# Antibody substitutions against a DUF3788 family protein

An arginine, right beside a glutamine on one helix, is the landmark of this site on a DUF3788 family protein from Eubacteriales. The binder is an antibody Fv. All structures and binding effects here come from a model's assessment of predicted interfaces, and none is measured.

Target: MSTDACQNVESAEENEVLRAWKLHMEQVKNQPENLNAELLWQVLCELQKIPFYTVKGIQFTYSIRGYEMFVDRKEKSITQATVLLSAQRVLEKQNQGIAITGPKKIGTFGASYLYPIFRQIGLISVE

Starting Fv: VH: QVQLVQSGAEVKKPGASVKVSCKASGYTFTQVDYNWVRQAPGQGLEWMGDINPKNGNTQYDKKFQGRVTMTRDTSISTAYMELSRLRSDDTAVYYCARRGGNLILGDDFDVWGQGTTVTVSS VL: DIQMTQSPSFLSASVGDRVTITCRASQGVRFNLAWYQQKPEKAPKRLIYAADSLDSGVPSRFSGSGSGTEFTLTISSLQPEDFATYYCQQSFSRPFTFGQGTKLEIK

The two are predicted to dock like this:
């Protein structure tokens, strides 16, 4: 029986991954090439099944199995590679002074769902 | 400059209603949720409810359910709170506050309106 | 509903003192905890968000710590302008509740 990469984080200190992420976001703002892909994926694992909302206010959740993200309102999964590319693009554009005002500014497969997730984890800045 | 500007002070009689406005400027109105918090004289802060400006969905503290209505007008970047059937113990300062998009990371009420004093007396 | 309990409710201290205010949640709120300062007739001002992140423009003598159910706000060297009431507030679960407040007076 295989274990999902996300199943090994269950403790009273579950917020330590999110704390490390918060610190990492402060550090990576000016150095987007230093984005920690493993930490990002751990953060996404911690937020499975938590409700998120699209730009139009439609509720969704996601789950992670292996290296793919499955959104409950979408048939095709979003691969880890696509999620990481999307995160890198967001950080690079913001470092160049380009505001990420919606999913089109990300431009990757699944951007409509990644946009609100990235807002909630601080990858996309609020003004 | 990011700010929230509220309507002016109100004096009301018991049984009346009051509607307080909260106008946002310096950012895109729909990027954040709007929360209403009140403070009776000499008392602490009391959360009343919030509104998602994208779809108009609200959640109210059960204490105010049935008497409070929160709305918004996105065309003028303004949130509203209306409290009906006023009583003397509704005398308070009413604040609007925005809550950023980082709900998971605790981006709490970072910008507050100046407050609106509502006095309910006979 | 998550209850937030601050202690002490009232604190008197001298300029230069180290002051600690605690906040306890009736259930875990992860690090979704903010601290606000409120001076008379003014709106609250956020000092700390996410339990330990200092807001921009807030003096470095303020710090926050904790997670889950127990949190502290520390003022390392109290200044005259720190006369205020301090509130903690959780944003983990609606209703977003505040502690009852801690009134800080300087001797």
């Amino acid at each position: 029986m295989s274990t999902d990469a996300c199943q090994n984080v269950e403790s009273a200190e579950e917020n330590e991954v999110l704390r490390a992420w918060k610190l990492h976001m402060e550090q990576v703002k000016n150095q987007p090439e230093n984005l920690n892909a493993e930490l990002l994926w751990q953060v996404l694992c911690e937020l499975q099944k938590i409700p998120f909302y699209t730009v139009k206010g439609i509720q969704f959740t996601y789950s992670i199995r292996g290296y793919e993200m499955f959104v409950d309102r979408k048939e095709k999964s979003i691969t880890q590679a696509t999620v990481l590319l999307s995160a890198q693009r967001v950080l690079e554009k913001q470092n160049q002074g380009i505001a990420i005002t919606g999913p089109k500014k990300i431009g990757t497969f699944g951007a409509s769902y990644l946009y609100p997730i990235f807002r909630q984890i601080g990858l996309i800045s609020v003004e | 400059q990011v700010q929230l500007v509220q309507s002016g002070a109100e004096v009301k009689k018991p049984g009346a209603s009051v509607k307080v406005s909260c106008k946002a400027s310096g950012y895109t109105f729909t990027q954040v949720d709007y929360n209403w918090v009140r403070q009776a004289p000499g008392q602490g802060l009391e959360w009343m409810g919030d509104i998602n400006p994208k779809n108009g969905n609200t959640q109210y503290d059960k204490k105010f359910q049935g008497r409070v209505t929160m709305t918004r007008d996105t065309s003028i970047s303004t949130a509203y709170m209306e409290l009906s059937r006023l009583r003397s113990d509704d005398t308070a300062v009413y604040y609007c506050a925005r809550r950023g998009g980082n709900l998971i990371l605790g981006d709490d009420f970072d910008v507050w309106g100046q407050g609106t004093t509502v006095t309910v007396s006979s | 509903d998550i209850q937030m309990t601050q202690s002490p409710s009232f604190l008197s201290a001298s300029v230069g003192d180290r002051v600690t205010i605690t906040c306890r949640a009736s259930q875990g709120v992860r690090f979704n905890l903010a601290w606000y300062q409120q001076k008379p007739e003014k709106a609250p001002k956020r000092l700390i968000y996410a339990a330990d992140s200092l807001d921009s423009g807030v003096p470095s003598r303020f710090s926050g710590s904790g997670s889950g159910t127990e949190f502290t706000l520390t003022i390392s060297s109290l200044q005259p302008e720190d006369f205020a009431t301090y509130y903690c507030q959780q944003s983990f679960s609606r209703p977003f509740t505040f502690g009852q407040g801690t009134k800080l007076e300087i001797k």

Heavy and light chain residues carry H: and L:, and unprefixed residues belong to the target. Numbering runs sequentially along each chain, without an antibody numbering scheme. Each candidate is made from, and compared with, the parent, meaning the best design so far.

## The heavy chain around R119

With G to Q at position H:100, predicted binding comes out stronger than for the parent. This CDR-H3 glycine has no lasting contact, whereas glutamine makes a backbone hydrogen bond to R119, rests against V126 and hydrogen bonds to the V126 backbone. Its length and amide tip probably suit this loop. Elsewhere, H:K54 trades its closeness to the like-charged R119 for a bond to the T101 backbone, and L:S53 gains one to E26. This candidate becomes the parent.

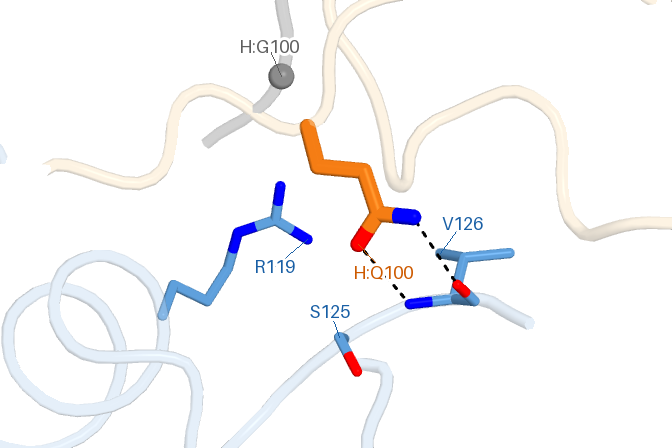
G to Q at H:100 near R119, S125 and V126, with the old side chain gray, the new one orange and target residues blue. Throughout, dashed lines are the polar contacts of just the one model drawn; the discussion ignores those that don't recur across predictions.

Against the target, N to Q at position H:102 makes for a worse predicted binder. The asparagine only brushes the stretch from R119 to G122, and the variant cannot be placed reliably. Since the amide is retained, the extra length may be the problem.

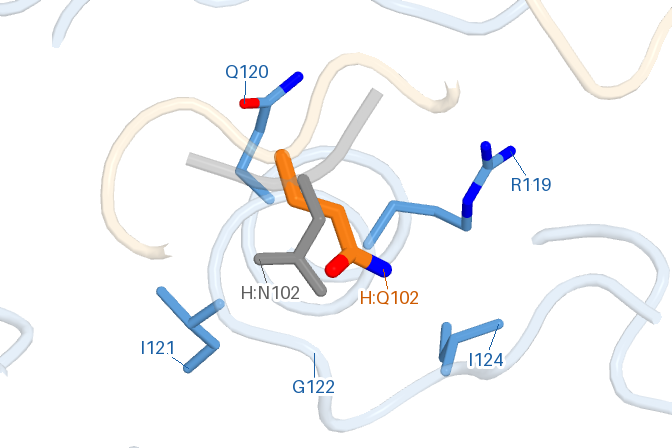
N to Q at H:102 beside R119, Q120, I121 and G122.

It seems from the prediction that the variant with Q to D at position H:31 binds far less strongly than the parent. This CDR-H1 glutamine lies against T101 and V126 and makes a backbone hydrogen bond to R119. Aspartate yields no trustworthy complex, so a mismatch between its charge and that patch is only a guess.

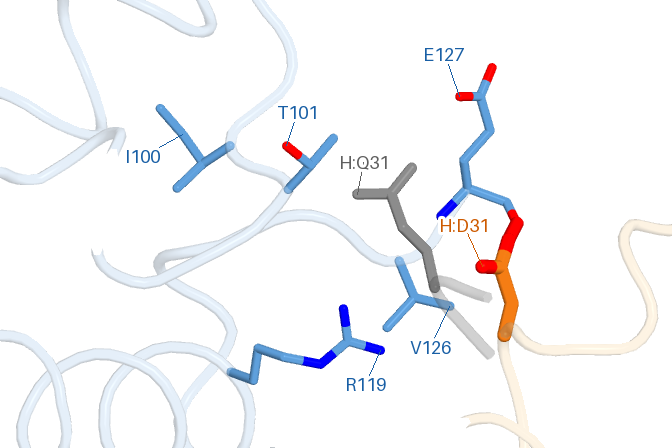
Q to D at H:31 near T101, R119, V126 and E127.

## The light chain and the flanks of CDR-H3

Computed affinity following Y to N at position L:49 turns out higher. Neither residue at this framework position holds a target contact. H:L103 gains packing against L47, while H:I104 loses it and H:G101 loses its backbone hydrogen bond to Q120. The effect may be indirect, as these contacts do not clearly explain it. The substitution is carried forward.

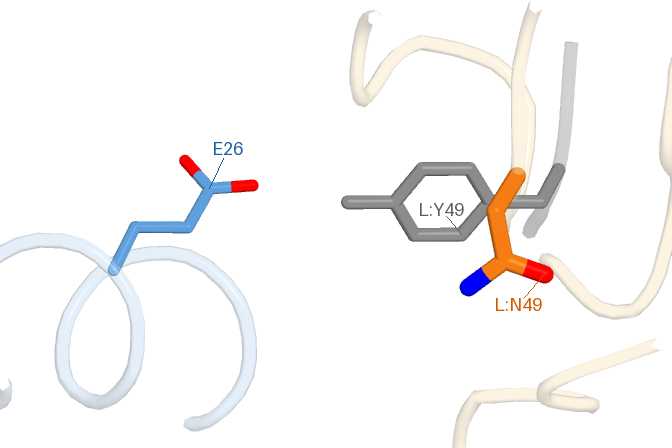
Y to N at L:49, with target E26.

R to Y at position L:94 is predicted to weaken affinity sharply. This CDR-L3 arginine has no persistent target contact, and the tyrosine variant's placement is uncertain, which leaves the loss unexplained. Arginine stays.

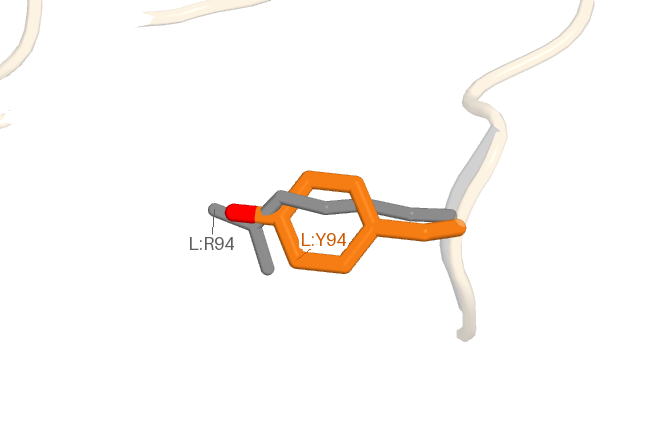
R to Y at L:94, with the variant overlaid on the parent's pose and no target residue close enough to draw.

With R to D at position H:99, D to Y at H:107 and N back to Y at L:49, modelled binding comes out stronger than for the parent. None of the outgoing residues engages the target steadily. Now H:Y107 packs against Q120 and hydrogen bonds to it, H:D99 grazes R119, and L:Y49 still has no stable contact. H:K54 also settles against Y115. Tyrosine offers Q120 both a ring and a hydroxyl, and an acid may suit the neighbourhood of R119, but no single substitution can take the credit. All three go into the new parent.

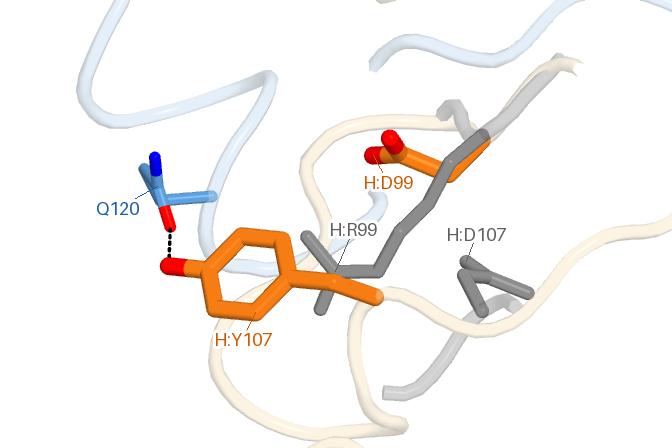
D to Y at H:107 and R to D at H:99, with Q120 drawn and the old binder overlaid on the new pose.

## The loops facing T101, V55 and K22

Against the target, Q to S at position H:31 makes for an essentially unchanged binder in the prediction. Serine only skims R119, V126 and E127, and the Fv repositions. H:K54 loses V55, T101 and Y115 and approaches R119, while H:T28 gains a hydrogen bond to E127 and H:N102 packs against Q120. The gains may offset the losses. The parent keeps glutamine.

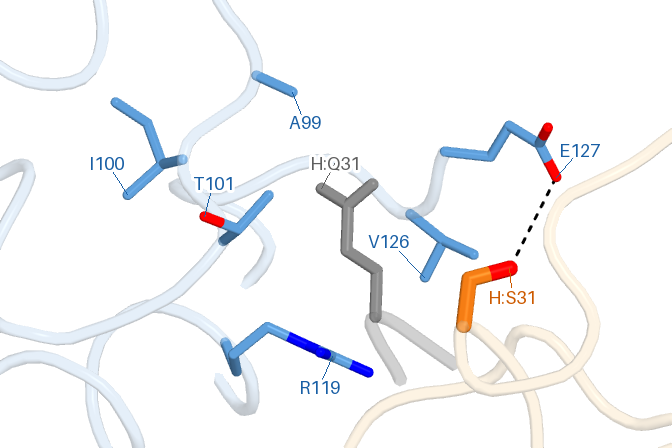
Q to S at H:31 near T101, R119, V126 and E127.

The variant with N to S at position H:55, D to R at H:99 and Q to E at H:100 seems, as modelled, to bind far less strongly than the parent. H:N55 in CDR-H2 normally bonds to the V55 backbone and leans on K56, H:D99 grazes R119, and H:Q100 holds R119 and V126. None of the replacements keeps a steady contact, and the binder shifts. Glutamate lacks glutamine's side-chain hydrogen bond donor, which could matter, though its share cannot be separated out.

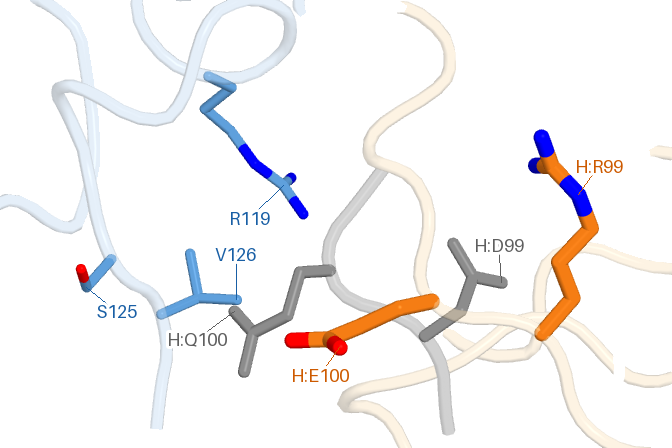
Q to E at H:100 and D to R at H:99, with R119, S125 and V126.

Predicted affinity following Q to M at position H:100, A to W at L:50 and S to N at L:53 turns out far lower. In the parent's CDR-L2, L:A50 sits against K22 and L:S53 hydrogen bonds to K22 and E26. No reliable arrangement emerges for the candidate. Tryptophan might crowd K22, asparagine might misalign those bonds, and methionine has no amide to offer the V126 backbone.

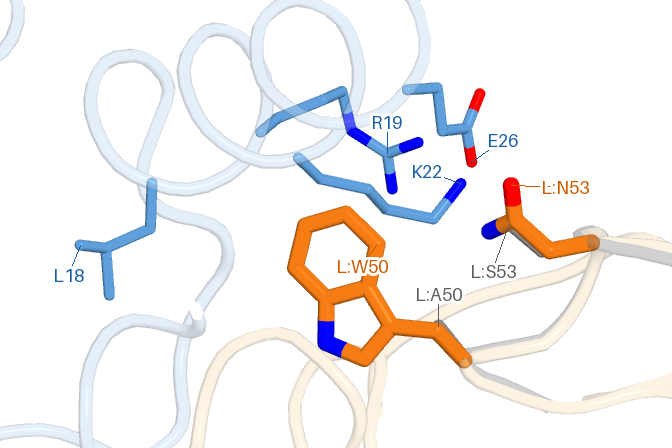
A to W at L:50 and S to N at L:53, overlaid on the parent's pose near L18, R19, K22 and E26.

## CDR-H3 beside G122

N to H at position H:102 weakens computed affinity. Where asparagine makes only glancing contact, histidine bonds to the R119 backbone and presses on G122. However, the binder moves: H:N57 reaches the G57 backbone and H:I104 reaches L47 and F52, while H:Q31 loses T101, H:K54 loses Y115 and H:R98 loses the E127 backbone. The local gain apparently costs more elsewhere.

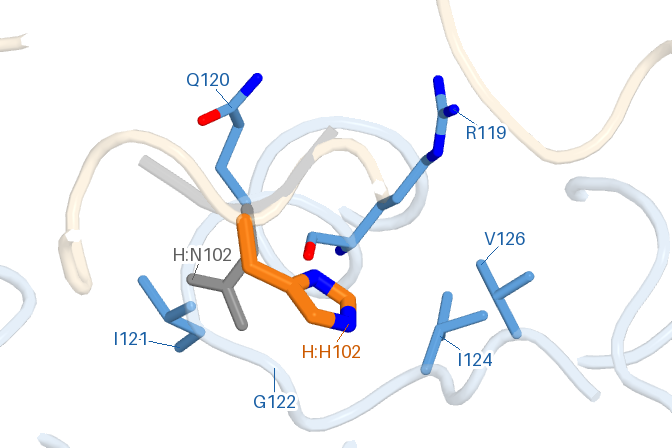
N to H at H:102 beside R119, Q120, I121 and G122.

With N to R at position H:102, expected binding comes out far weaker than for the parent. Arginine lies against G122, but CDR-H2 gives up its bonds to the T101 and V55 backbones and its packing with Y115. Glutamine, histidine and arginine are all larger than asparagine, which suggests that room here is limited.

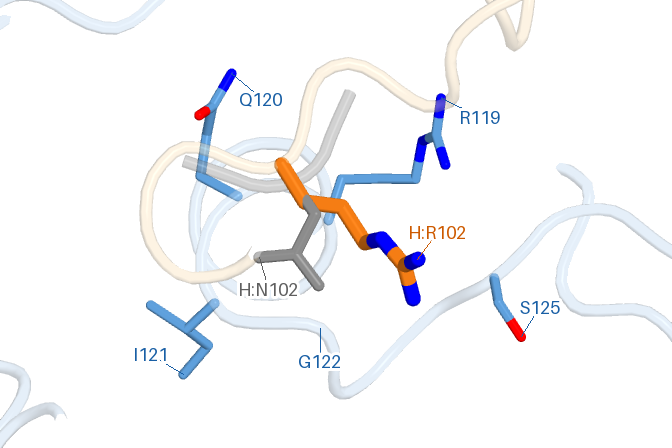
N to R at H:102 near R119, Q120, G122 and S125.

## The helices bearing K22 and Q120

Against the target, F to V at position L:31 makes for a worse binder in the model. This CDR-L1 phenylalanine covers L18, R19 and K22, whereas valine scarcely reaches K22. A broad ring probably suits the leucine and the hydrocarbon stems of the two basic residues. Despite some new CDR-H3 packing, the hydrogen bonds from H:N55 to V55 and from H:Q100 to R119 also disappear.

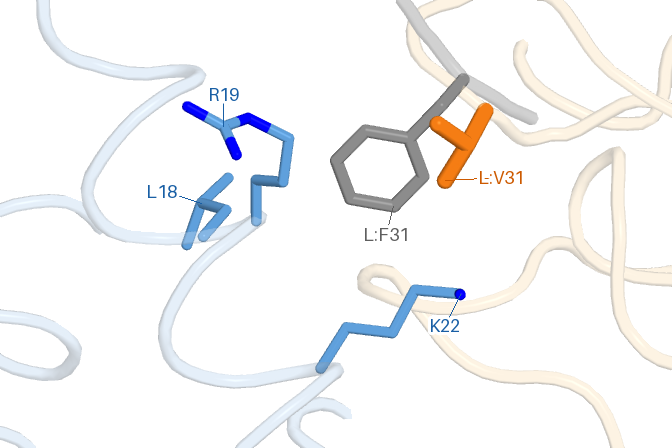
F to V at L:31 facing L18, R19 and K22.

It seems that the variant with Y to L at position H:107 binds about as strongly as the parent, by prediction. Leucine keeps neither the hydrogen bond nor the packing with Q120, and H:L103 loses L47 and a backbone bond to Q120. The contacts do not explain this tolerance, but it cautions against crediting tyrosine alone for the earlier gain. The parent retains tyrosine.

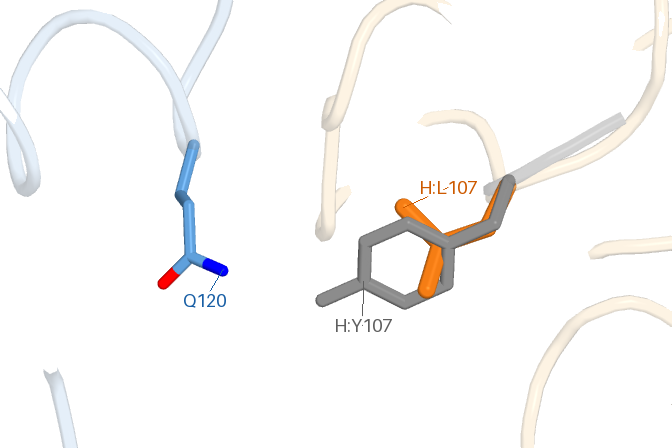
Y to L at H:107, with target Q120.

Modelled affinity following L to Q at position H:105 turns out lower. Leucine rests on K22, probably along its nonpolar stem, while the more polar glutamine finds no regular partner. The complex rearranges, with H:I104 picking up K22 but H:K54 losing V55, T101 and Y115 and nearing the positive R119.

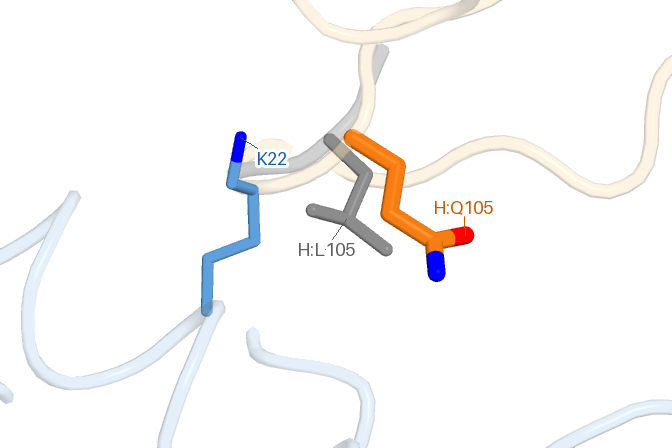
L to Q at H:105, with target K22.

## The V126 loop and the wider interface

Together, Q to R at position H:31, L to F at H:103 and A to I at L:50 are predicted to weaken affinity greatly. In the parent, H:Q31 meets T101, V126 and R119, H:L103 packs against L47 and Q120 while pairing backbones with Q120, and L:A50 touches K22. The candidate has no dependable placement. Every substitution adds bulk, so crowding is plausible, but none can be singled out.

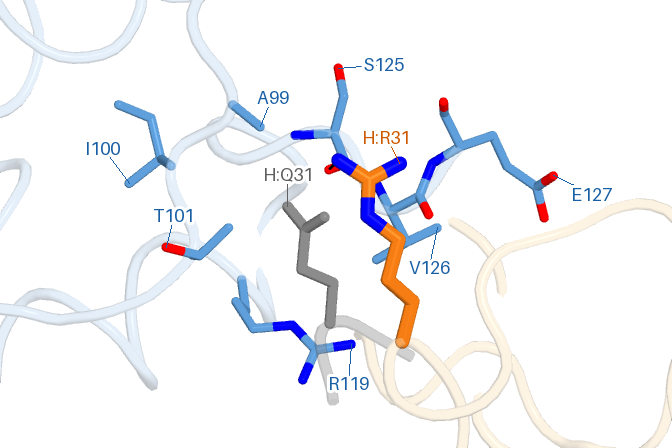
Q to R at H:31 near T101, R119, V126 and E127.

With Q to L at position H:100, computed binding comes out weaker than for the parent. Leucine preserves the packing against V126 but loses the hydrogen bonds to R119 and V126. The binder also shifts, gaining a bond to the G57 backbone while H:Q31 leaves T101 and H:R98 leaves E127. Nonpolar contact alone appears to be a poor replacement for the amide.

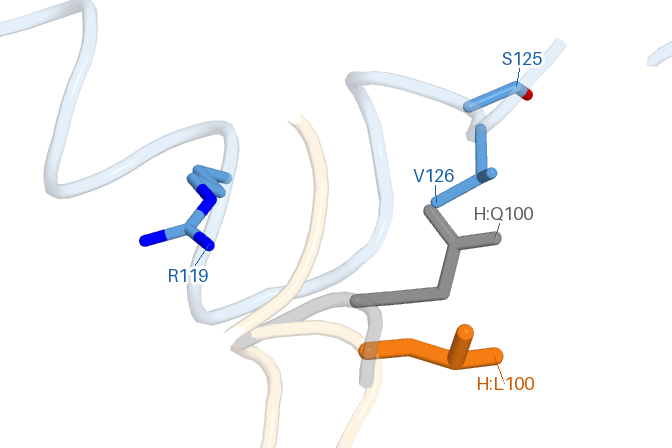
Q to L at H:100 near R119, S125 and V126.

## What this target wants from a binder

The best design overall carries R to D at H:99, G to Q at H:100 and D to Y at H:107, with the starting light chain. It is predicted to bind far better than the start, with moderate confidence in the modelled interface.

Final Fv: VH: QVQLVQSGAEVKKPGASVKVSCKASGYTFTQVDYNWVRQAPGQGLEWMGDINPKNGNTQYDKKFQGRVTMTRDTSISTAYMELSRLRSDDTAVYYCARDQGNLILGYDFDVWGQGTTVTVSS VL: DIQMTQSPSFLSASVGDRVTITCRASQGVRFNLAWYQQKPEKAPKRLIYAADSLDSGVPSRFSGSGSGTEFTLTISSLQPEDFATYYCQQSFSRPFTFGQGTKLEIK

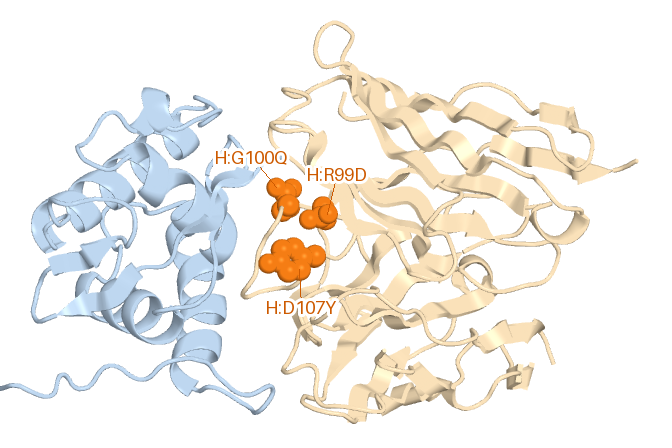
The whole final complex, with the target pale blue, the binder pale orange and side chains that differ from the start as orange spheres.

The predictions favor a CDR-H3 laid along R119 and Q120. The clearest preference is glutamine at H:100, which both packs against V126 and bonds to its backbone. H:L103 and H:I104 pair backbones with Q120 while their aliphatic side chains cover L47, L18, W21 and I121. H:D99 and H:Y107 are favored as part of a set, although leucine serves about equally at H:107. Alongside, H:K54 and H:N55 supply hydrogen bonds to target loop backbones.

On the K22 helix, the predictions favor an aromatic ring at L:31 and a nonpolar side chain at H:105. The small L:A50, the salt bridge from L:D52 and the hydrogen bonds from L:S53 complete the setting around that lysine.

At H:31, neutral glutamine or serine fares far better than aspartate. The predictions also argue against enlarging H:N102, replacing L:R94 with tyrosine, or accepting an extra local contact at the expense of those across the rest of the interface.